# A minibinder against a Paenibacillus DNA methyltransferase

A histidine sits in a surface loop of the target, a class I SAM-dependent DNA methyltransferase from Paenibacillus, offering both a ring to lean on and groups for hydrogen bonding. An 88-residue minibinder meets this loop and the strand and helix nearby. All structures and binding outcomes here come from computation, and none has been measured.

Target sequence: MIRKYYMRRVYKAFNSWAPQYENEVVPKLIKRGYSYPELAELITNTLELREGRTAIELGVGTGVLGKEVRNRSNASLIGVDISREMLNIAAQKNVYDYLINSSAEEIHLDGQCVDAIFSAFMFHSVYNQKQALCEIGRLLSKKGKAVIVDLFPSDRSSAIQKLFRGYFHSIKYEYGAPANYKSIENVHKMLERSGFSILDHGQLGEDKNYIHYYFLIERGD

Starting binder: MKKLKDVEFEIEIDIDDKRRRFRIRIPPGGQTLIMLDPGHAVEVDVDDDSIEISVYRIKNGKDTPLGTYRYPPKDVDKGTIKLTFEEK

This is the structural model for those sequences.
Amino acid sequence: MIRKYYMRRVYKAFNSWAPQYENEVVPKLIKRGYSYPELAELITNTLELREGRTAIELGVGTGVLGKEVRNRSNASLIGVDISREMLNIAAQKNVYDYLINSSAEEIHLDGQCVDAIFSAFMFHSVYNQKQALCEIGRLLSKKGKAVIVDLFPSDRSSAIQKLFRGYFHSIKYEYGAPANYKSIENVHKMLERSGFSILDHGQLGEDKNYIHYYFLIERGD
Amino acid sequence: MKKLKDVEFEIEIDIDDKRRRFRIRIPPGGQTLIMLDPGHAVEVDVDDDSIEISVYRIKNGKDTPLGTYRYPPKDVDKGTIKLTFEEK
């Protein structure tokens, strides 16, 4: 799929989803055995977010996770999202120092400008995932850390079955946004090939079709 | 080999005595929109000959320009642009 067409579909889907986003996503995590407060605690602790540090959240959506992180930390928070409508809602939470309307593949900030980066439920929607990882590496200071949280399909399905599951999941739950789901193993390899050390990783929850999983990564030398 | 000449500069924006500062790194042809708060945004647009900075008020879903400023890249690169607005 050509990037221009992919991005147009992503813009349309998330802009349409924005008014109902929180009402739909918050209960779904609870059904999988965890919550946004628990996720924010994991992120805040593993990235050592505190006053004097700066973090970027990639894919802020309406700011649900960012608000929970702000509740636990006085770190400076920068938010990034491709959807202007999501950002309009996130801005009203008043928890970000500022918000940038861009893809994760190209963020117009200086390199090595933040101590930490976190992202939840965004990576599968990125068109060029390798480029987004390159951008994460560029933005992190030396020894900076990132947490990537996402949905990963079960390993028991073929590539075609995983594609169809992702398509129906998007139609039912994500307003038809296109996605590029990869296995946990493939993302693990992608992270290493992109120059990151993986410091920790693990399962957060599970439903019949997806594993909720995180990677804690560190910028290499 | 391929040489991209990114423009790098700092923007300091003061609106109603609330000061924000951030560093921009953007290639020619690039554009970025930065939302400062629920009511204000900055757009940076770079082409071969100019850097255009537009500051907006956001109200009821409508962006209203507060000011638009143009600079040659050579005058801005590695420097600081300071803008001040009073809305109240």

That histidine is His108. In the starting model, the binder's second strand runs past it and the target's Asp110, while the third strand pairs with the target's Leu99 and Asn101. Each mutant is made from the best design so far and compared with it.

## Beside the Asp110 loop

The first mutant changes the binder's Arg20 to Lys and Arg23 to Tyr. Arg20 grazes the target's Asp97, and Arg23 forms a salt bridge with Asp110. The predicted effect on binding is unfavorable, so the starting design stays. Lys20 hydrogen-bonds to the Asp97 backbone, while Tyr23 merely rests against Asp110. Losing the charge pair is a plausible cause, though the two replacements cannot be separated.

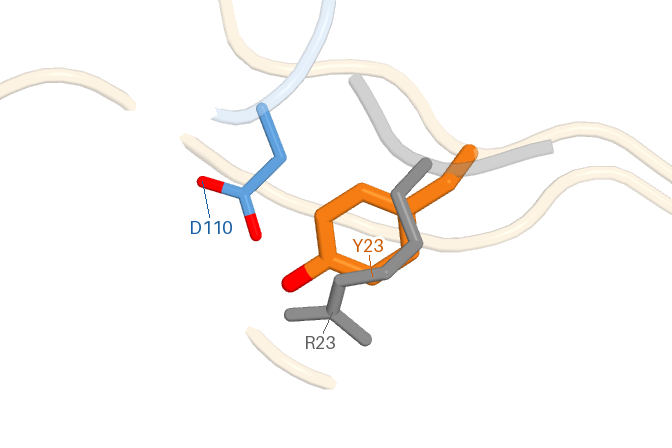
Arg23 to Tyr beside Asp110, with the old side chain gray, the new one orange and target residues blue. Dashes in these pictures mark polar contacts in a single prediction; a bond that most other predictions lack is treated as absent in the text.

Next comes Arg25 to Ala, at a binder position that lies against Asp110. This replacement leaves predicted binding about where it was and is not kept. Ala25 hydrogen-bonds to His108 through its backbone, and Arg23 now rests on Asp110. The long side chain at position 25 seems dispensable.

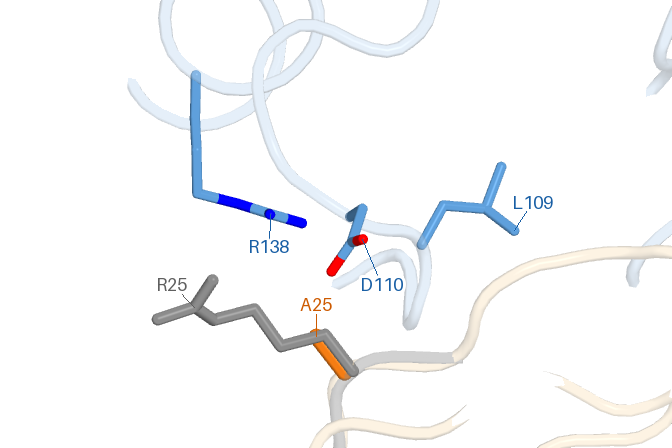
Arg25 to Ala, with the target's Leu109, Asp110 and Arg138.

## The target's strand and its flanks

Leu33 to Phe alters a binder residue that touches the target's Arg84 and Asn101 and shares a backbone hydrogen bond with the latter. The short version is likely better binding, and Phe33 is carried forward. It keeps the same partners, although the binder's Met35 loses touch with Asn88. The larger side chain may cover this patch more fully, but the contacts alone do not explain the gain.

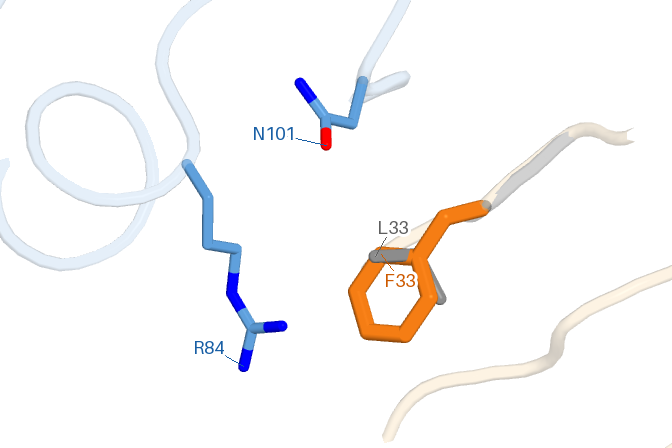
Leu33 to Phe, next to the target's Arg84 and Asn101.

The following mutant combines Leu36 to Lys with Pro38 to Ala. Leu36 has only glancing contact with the target's Asp97 and Tyr98, while Pro38 sits against Ala91 and Gln92 in the helix. The computed outcome is a large loss of binding, and the pair is dropped. The model finds no reliable placement for the binder. A charge at position 36 could upset the strand, or the loop could need proline's rigidity.

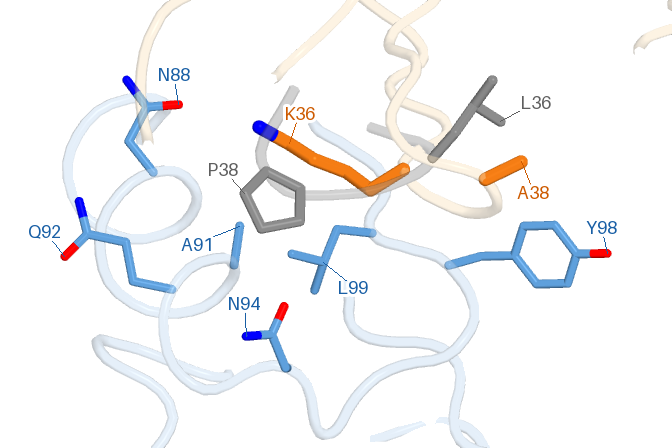
Leu36 to Lys and Pro38 to Ala, near the target's Ala91, Gln92 and Tyr98.

Met1 to Tyr and Phe22 to Met come together. The binder's Met1 has no lasting target contact, and Phe22 leans on the target's Tyr98. This mutant is predicted to be the stronger binder and becomes the best design so far. Tyr1 makes no lasting contact either, and Met22 still meets Tyr98. Elsewhere, the binder's Arg20 hydrogen-bonds to the Asp97 backbone, Arg23 pairs backbones with Asp110, and Ile34 reaches Ile100. Flexible methionine may let the strand settle closer, although neither replacement is tested alone.

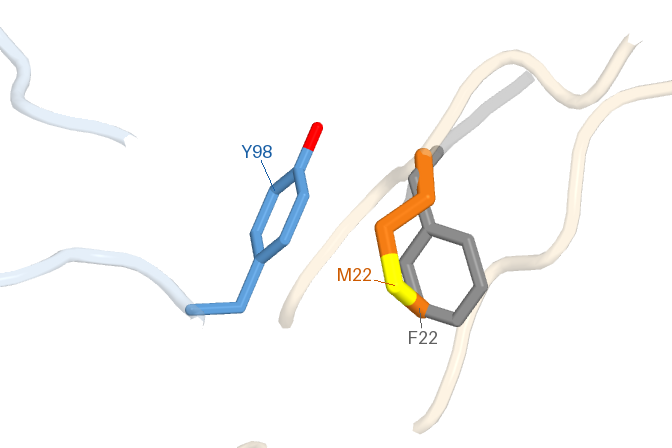
Phe22 to Met, against the target's Tyr98.

## Around His108

Arg20 to Asn is paired with Ile26 to Thr. The binder's Arg20 holds the Asp97 backbone, and Ile26 lies against His108. Judged against the best design so far, predicted binding is greatly diminished, and both are discarded. Asn20 only skims Asp97 and Tyr98. Thr26 and the binder's Thr32 each hydrogen-bond to His108, but Arg25 loses its backbone bond there, Ile34 leaves Ile100, and Pro38 leaves Ala91. The new polar contacts apparently fail to pay for a looser fit.

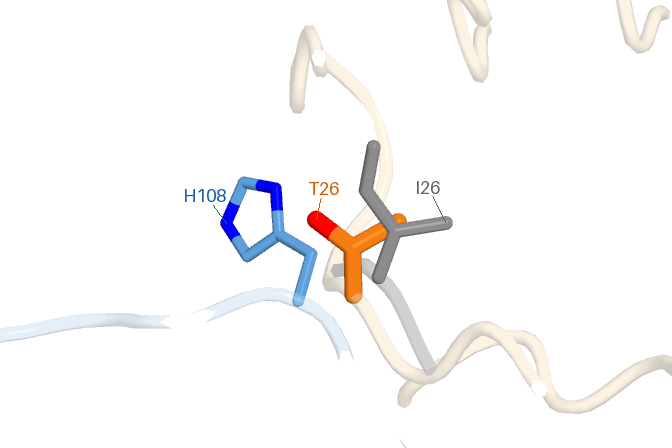
Ile26 to Thr, beside the target's His108.

Another mutant changes Ile24 to His and Ile58 to His. These binder residues are marginal to the interface, Ile24 near His108 and Asp110, and Ile58 near Arg84. The modelled effect on binding is strongly unfavorable, and neither is kept. His24 hydrogen-bonds to the His108 backbone and His58 to Asn88, while the binder's Met22 reaches Leu109 and Pro27 meets His108. However, Arg25 loses its backbone bond to His108, and Pro38 comes off the helix. The isoleucines may support the binder's own fold in a way that polar rings cannot.

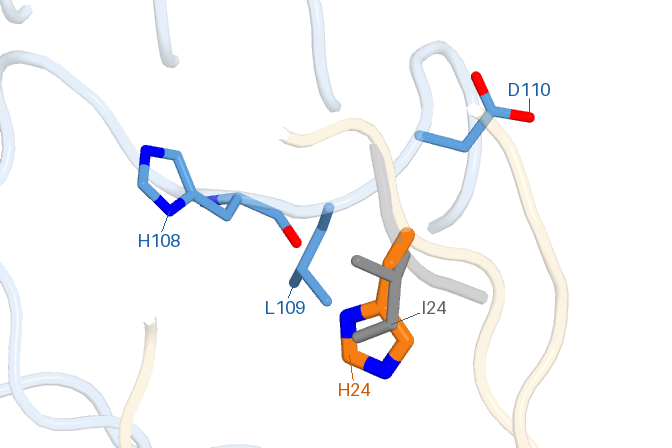
Ile24 to His, near the target's His108, Leu109 and Asp110.

Thr32 to Gln lengthens a binder side chain that touches His108. Predicted binding stays about level, so Thr32 remains. Gln32 contacts Ile100 and His108 and hydrogen-bonds to the backbones of Asn101 and His108. The binder's Pro27 also meets His108, and Met35 meets Arg84. The cost of ordering a flexible side chain and stripping its water may cancel these additions.

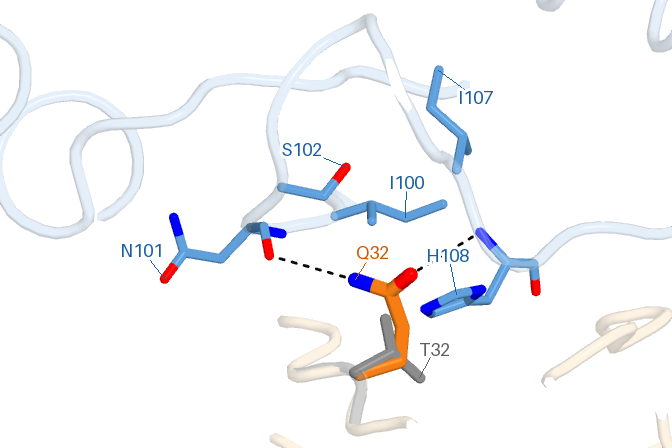
Thr32 to Gln, among the target's Ile100, Asn101 and His108.

## Across the binder's second and third strands

Arg25 to Ala returns, now with Met35 to Ile. In the current model, the binder's Arg25 pairs backbones with His108 but lies near the target's like-charged Arg138. Met35 touches Leu87 and Asn88 and pairs backbones with Leu99. In short, better binding is expected, and both replacements are carried forward.

Ala25 keeps the backbone pairing without the charge. Ile35 keeps the bond to Leu99 and rests on Arg84 and Leu87. The binder's Arg23 gains contact with Cys113, while Ile34 loses Ile100. Isoleucine's branched side chain suits a strand, and Ala25 alone was neutral earlier, which hints at Ile35. The background has since changed, however, so relief of repulsion may also contribute.

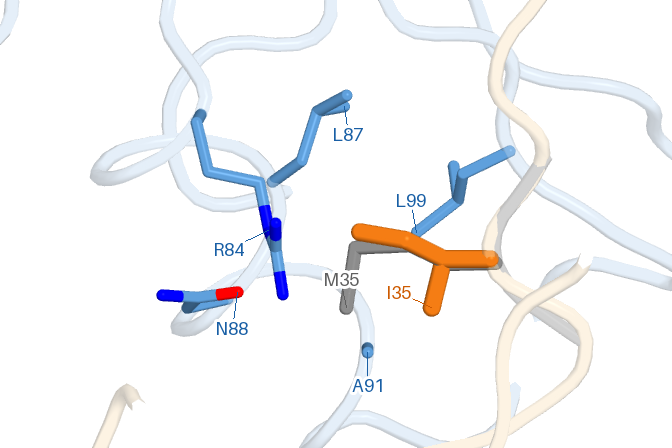
Met35 to Ile, facing the target's Arg84, Leu87 and Leu99.

Ile24 to Tyr enlarges a binder residue that just brushes His108, Leu109 and Asp110. The predicted outcome is a loss of binding, so Ile24 stays. Tyr24 settles against Leu109, the binder's Gln31 forms a backbone hydrogen bond with His108, and Pro38 reaches Asn94, but Arg23 loses Cys113. As with histidine earlier, a ring here may fit poorly and displace its neighbors.

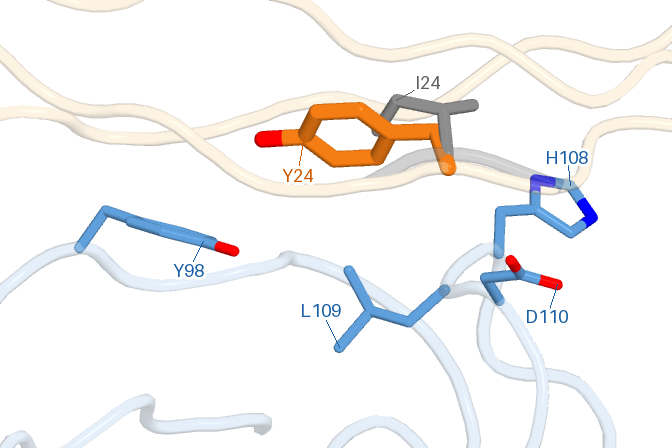
Ile24 to Tyr, with the target's Tyr98, His108, Leu109 and Asp110.

## The binder's N-terminus

Lys2 to His changes a loop residue with no persistent target contact. The mutant is predicted to bind neither more strongly nor more weakly, and it is not adopted. His2 likewise finds no steady partner, which probably explains the result.

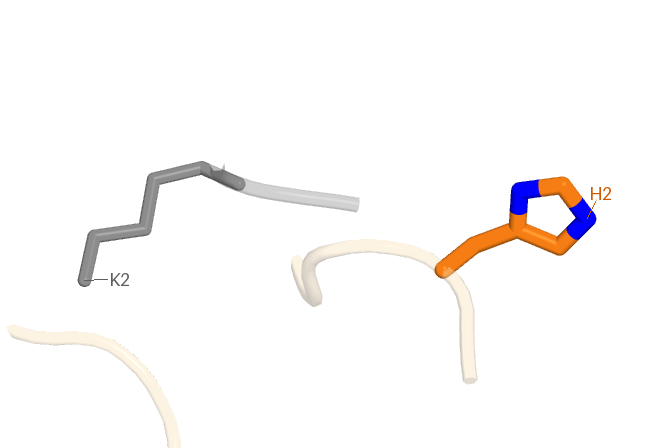
Lys2 to His, with the old binder laid onto the new pose and no target residue close enough to draw.

## From Arg84 to the Asp110 loop

Phe33 to Met revisits the binder position against Arg84 and Asn101. Compared with the best design so far, it brings no real change in computed binding, and Phe33 stays. Met33 keeps the backbone bond and side-chain contact with Asn101, but not the contact with Arg84. An aromatic ring therefore seems unnecessary, and reach beyond leucine's may be what counts.

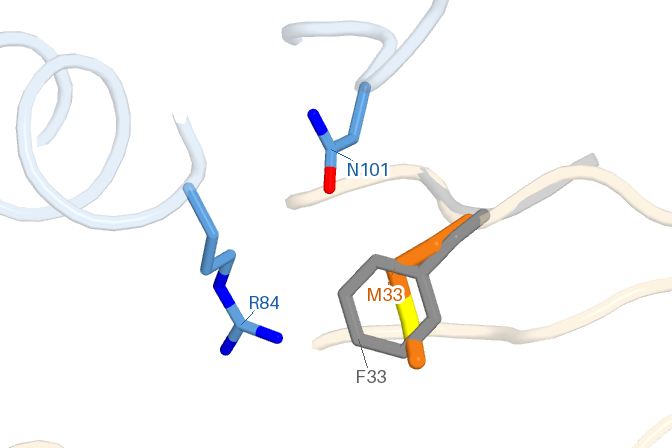
Phe33 to Met, beside the target's Arg84 and Asn101.

Ile35 to Gly comes with Leu36 to His. The binder's Ile35 covers Arg84 and Leu87 and bonds to the Leu99 backbone, while Leu36 grazes Asp97 and Tyr98. The predicted effect is severely unfavorable, and the pair is rejected. No dependable bound arrangement emerges. Glycine removes a hydrophobic contact and loosens the strand, but His36 may share the blame, since the other mutant that replaced Leu36 also fared badly.

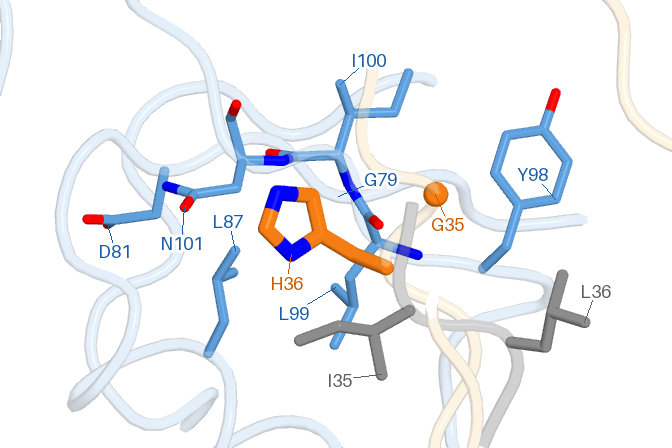
Ile35 to Gly and Leu36 to His, laid onto the earlier design's pose near the target's Leu87, Tyr98 and Leu99.

The next mutant joins Arg23 to Lys with Ala25 to Phe. The binder's Arg23 holds Asp110 by salt bridge and backbone pairing and also touches Cys113, while Ala25 bonds to His108 through its backbone. Together they shift predicted binding unfavorably and are set aside. Lys23 retains only the backbone pairing, and Phe25 loses the bonds to His108, hardly touching the loop. The binder's Glu8 meets Asp110 and Gln31 bonds to His108, apparently without making up the difference. Lysine may lack arginine's geometry, or the ring may push the strand away.

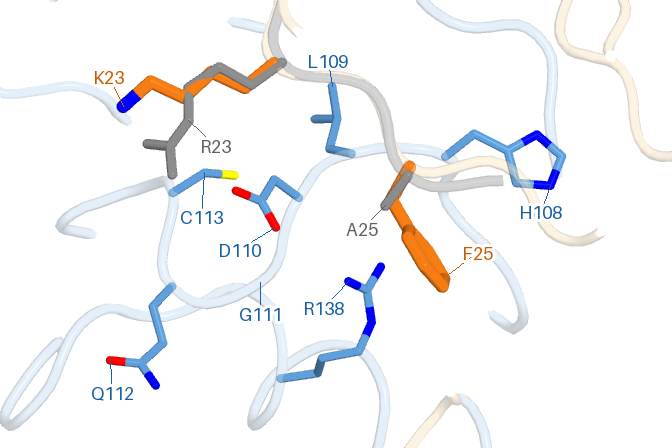
Arg23 to Lys and Ala25 to Phe, along the target's His108, Asp110 and Cys113, with Arg138 nearby.

Ile26 to Glu and Phe33 to Ile replace the binder residues resting on His108 and on Arg84 and Asn101, respectively. The modelled result is a steep loss of binding, and neither is retained. The binder cannot be placed with confidence. Glutamate puts a charge where a nonpolar side chain met the histidine, and isoleucine has less reach than phenylalanine, so either could be responsible.

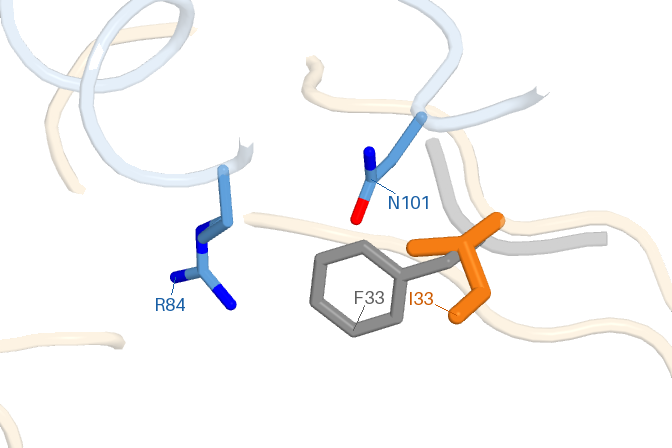
Phe33 to Ile, laid onto the earlier design's pose beside the target's Arg84 and Asn101.

## Along the target's helix

Pro38 to Arg is combined with Ile58 to Val. The binder's Pro38 nestles against Ala91 and Gln92, and Ile58 lies at the edge of Arg84. This mutant is expected to be the weaker binder and is not kept. Arg38 gives up the helix contacts and only brushes Asn94, while Val58 remains marginal near Arg84 and Asn88. Losing proline's compact fit is the likelier cause, though it is not isolated.

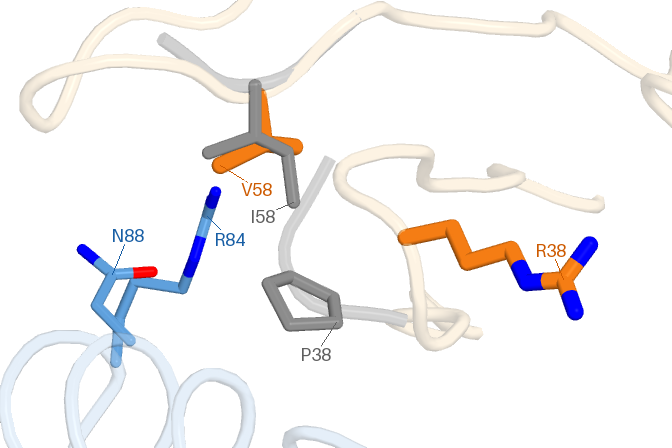
Pro38 to Arg and Ile58 to Val, with the old binder laid onto the new pose near the target's Arg84 and Asn88.

## The whole interface

The best design overall carries Met1 to Tyr, Phe22 to Met, Arg25 to Ala, Leu33 to Phe and Met35 to Ile. It is predicted to bind far better than the starting design, with a confidently modelled interface.

Final binder: YKKLKDVEFEIEIDIDDKRRRMRIAIPPGGQTFIILDPGHAVEVDVDDDSIEISVYRIKNGKDTPLGTYRYPPKDVDKGTIKLTFEEK

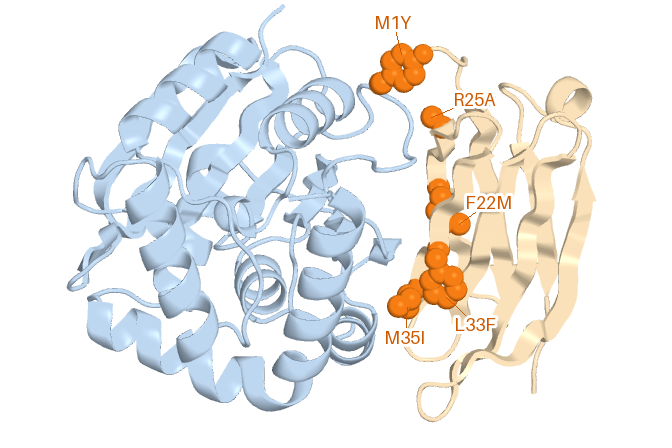
The final complex, with the target pale blue, the binder pale orange and side chains that differ from the start as orange spheres.

The predictions favor a binder that pairs backbones with two stretches of the target: binder positions 33 and 35 with Asn101 and Leu99, and positions 23 and 25 with Asp110 and His108. Around that frame, they favor Phe or Met at 33, Ile at 35 against Leu87, Met at 22 on Tyr98, Ile at 26 on His108, and Pro at 38 against the helix. The favored polar contacts are Arg23 with Asp110 and Arg20 with the Asp97 backbone, and Ala suffices at 25. The binder's Asp63 also pairs with Arg84, though it is never varied.

The predictions argue against rings at binder position 24 and, less surely because these changes came in pairs, against bulk at 25, polar residues at 26 or 36, glycine at 35, and replacing Arg23 or Pro38. Extra side-chain hydrogen bonds bring no predicted gain by themselves, so the models favor preserving the backbone pairing and the close nonpolar fit around it.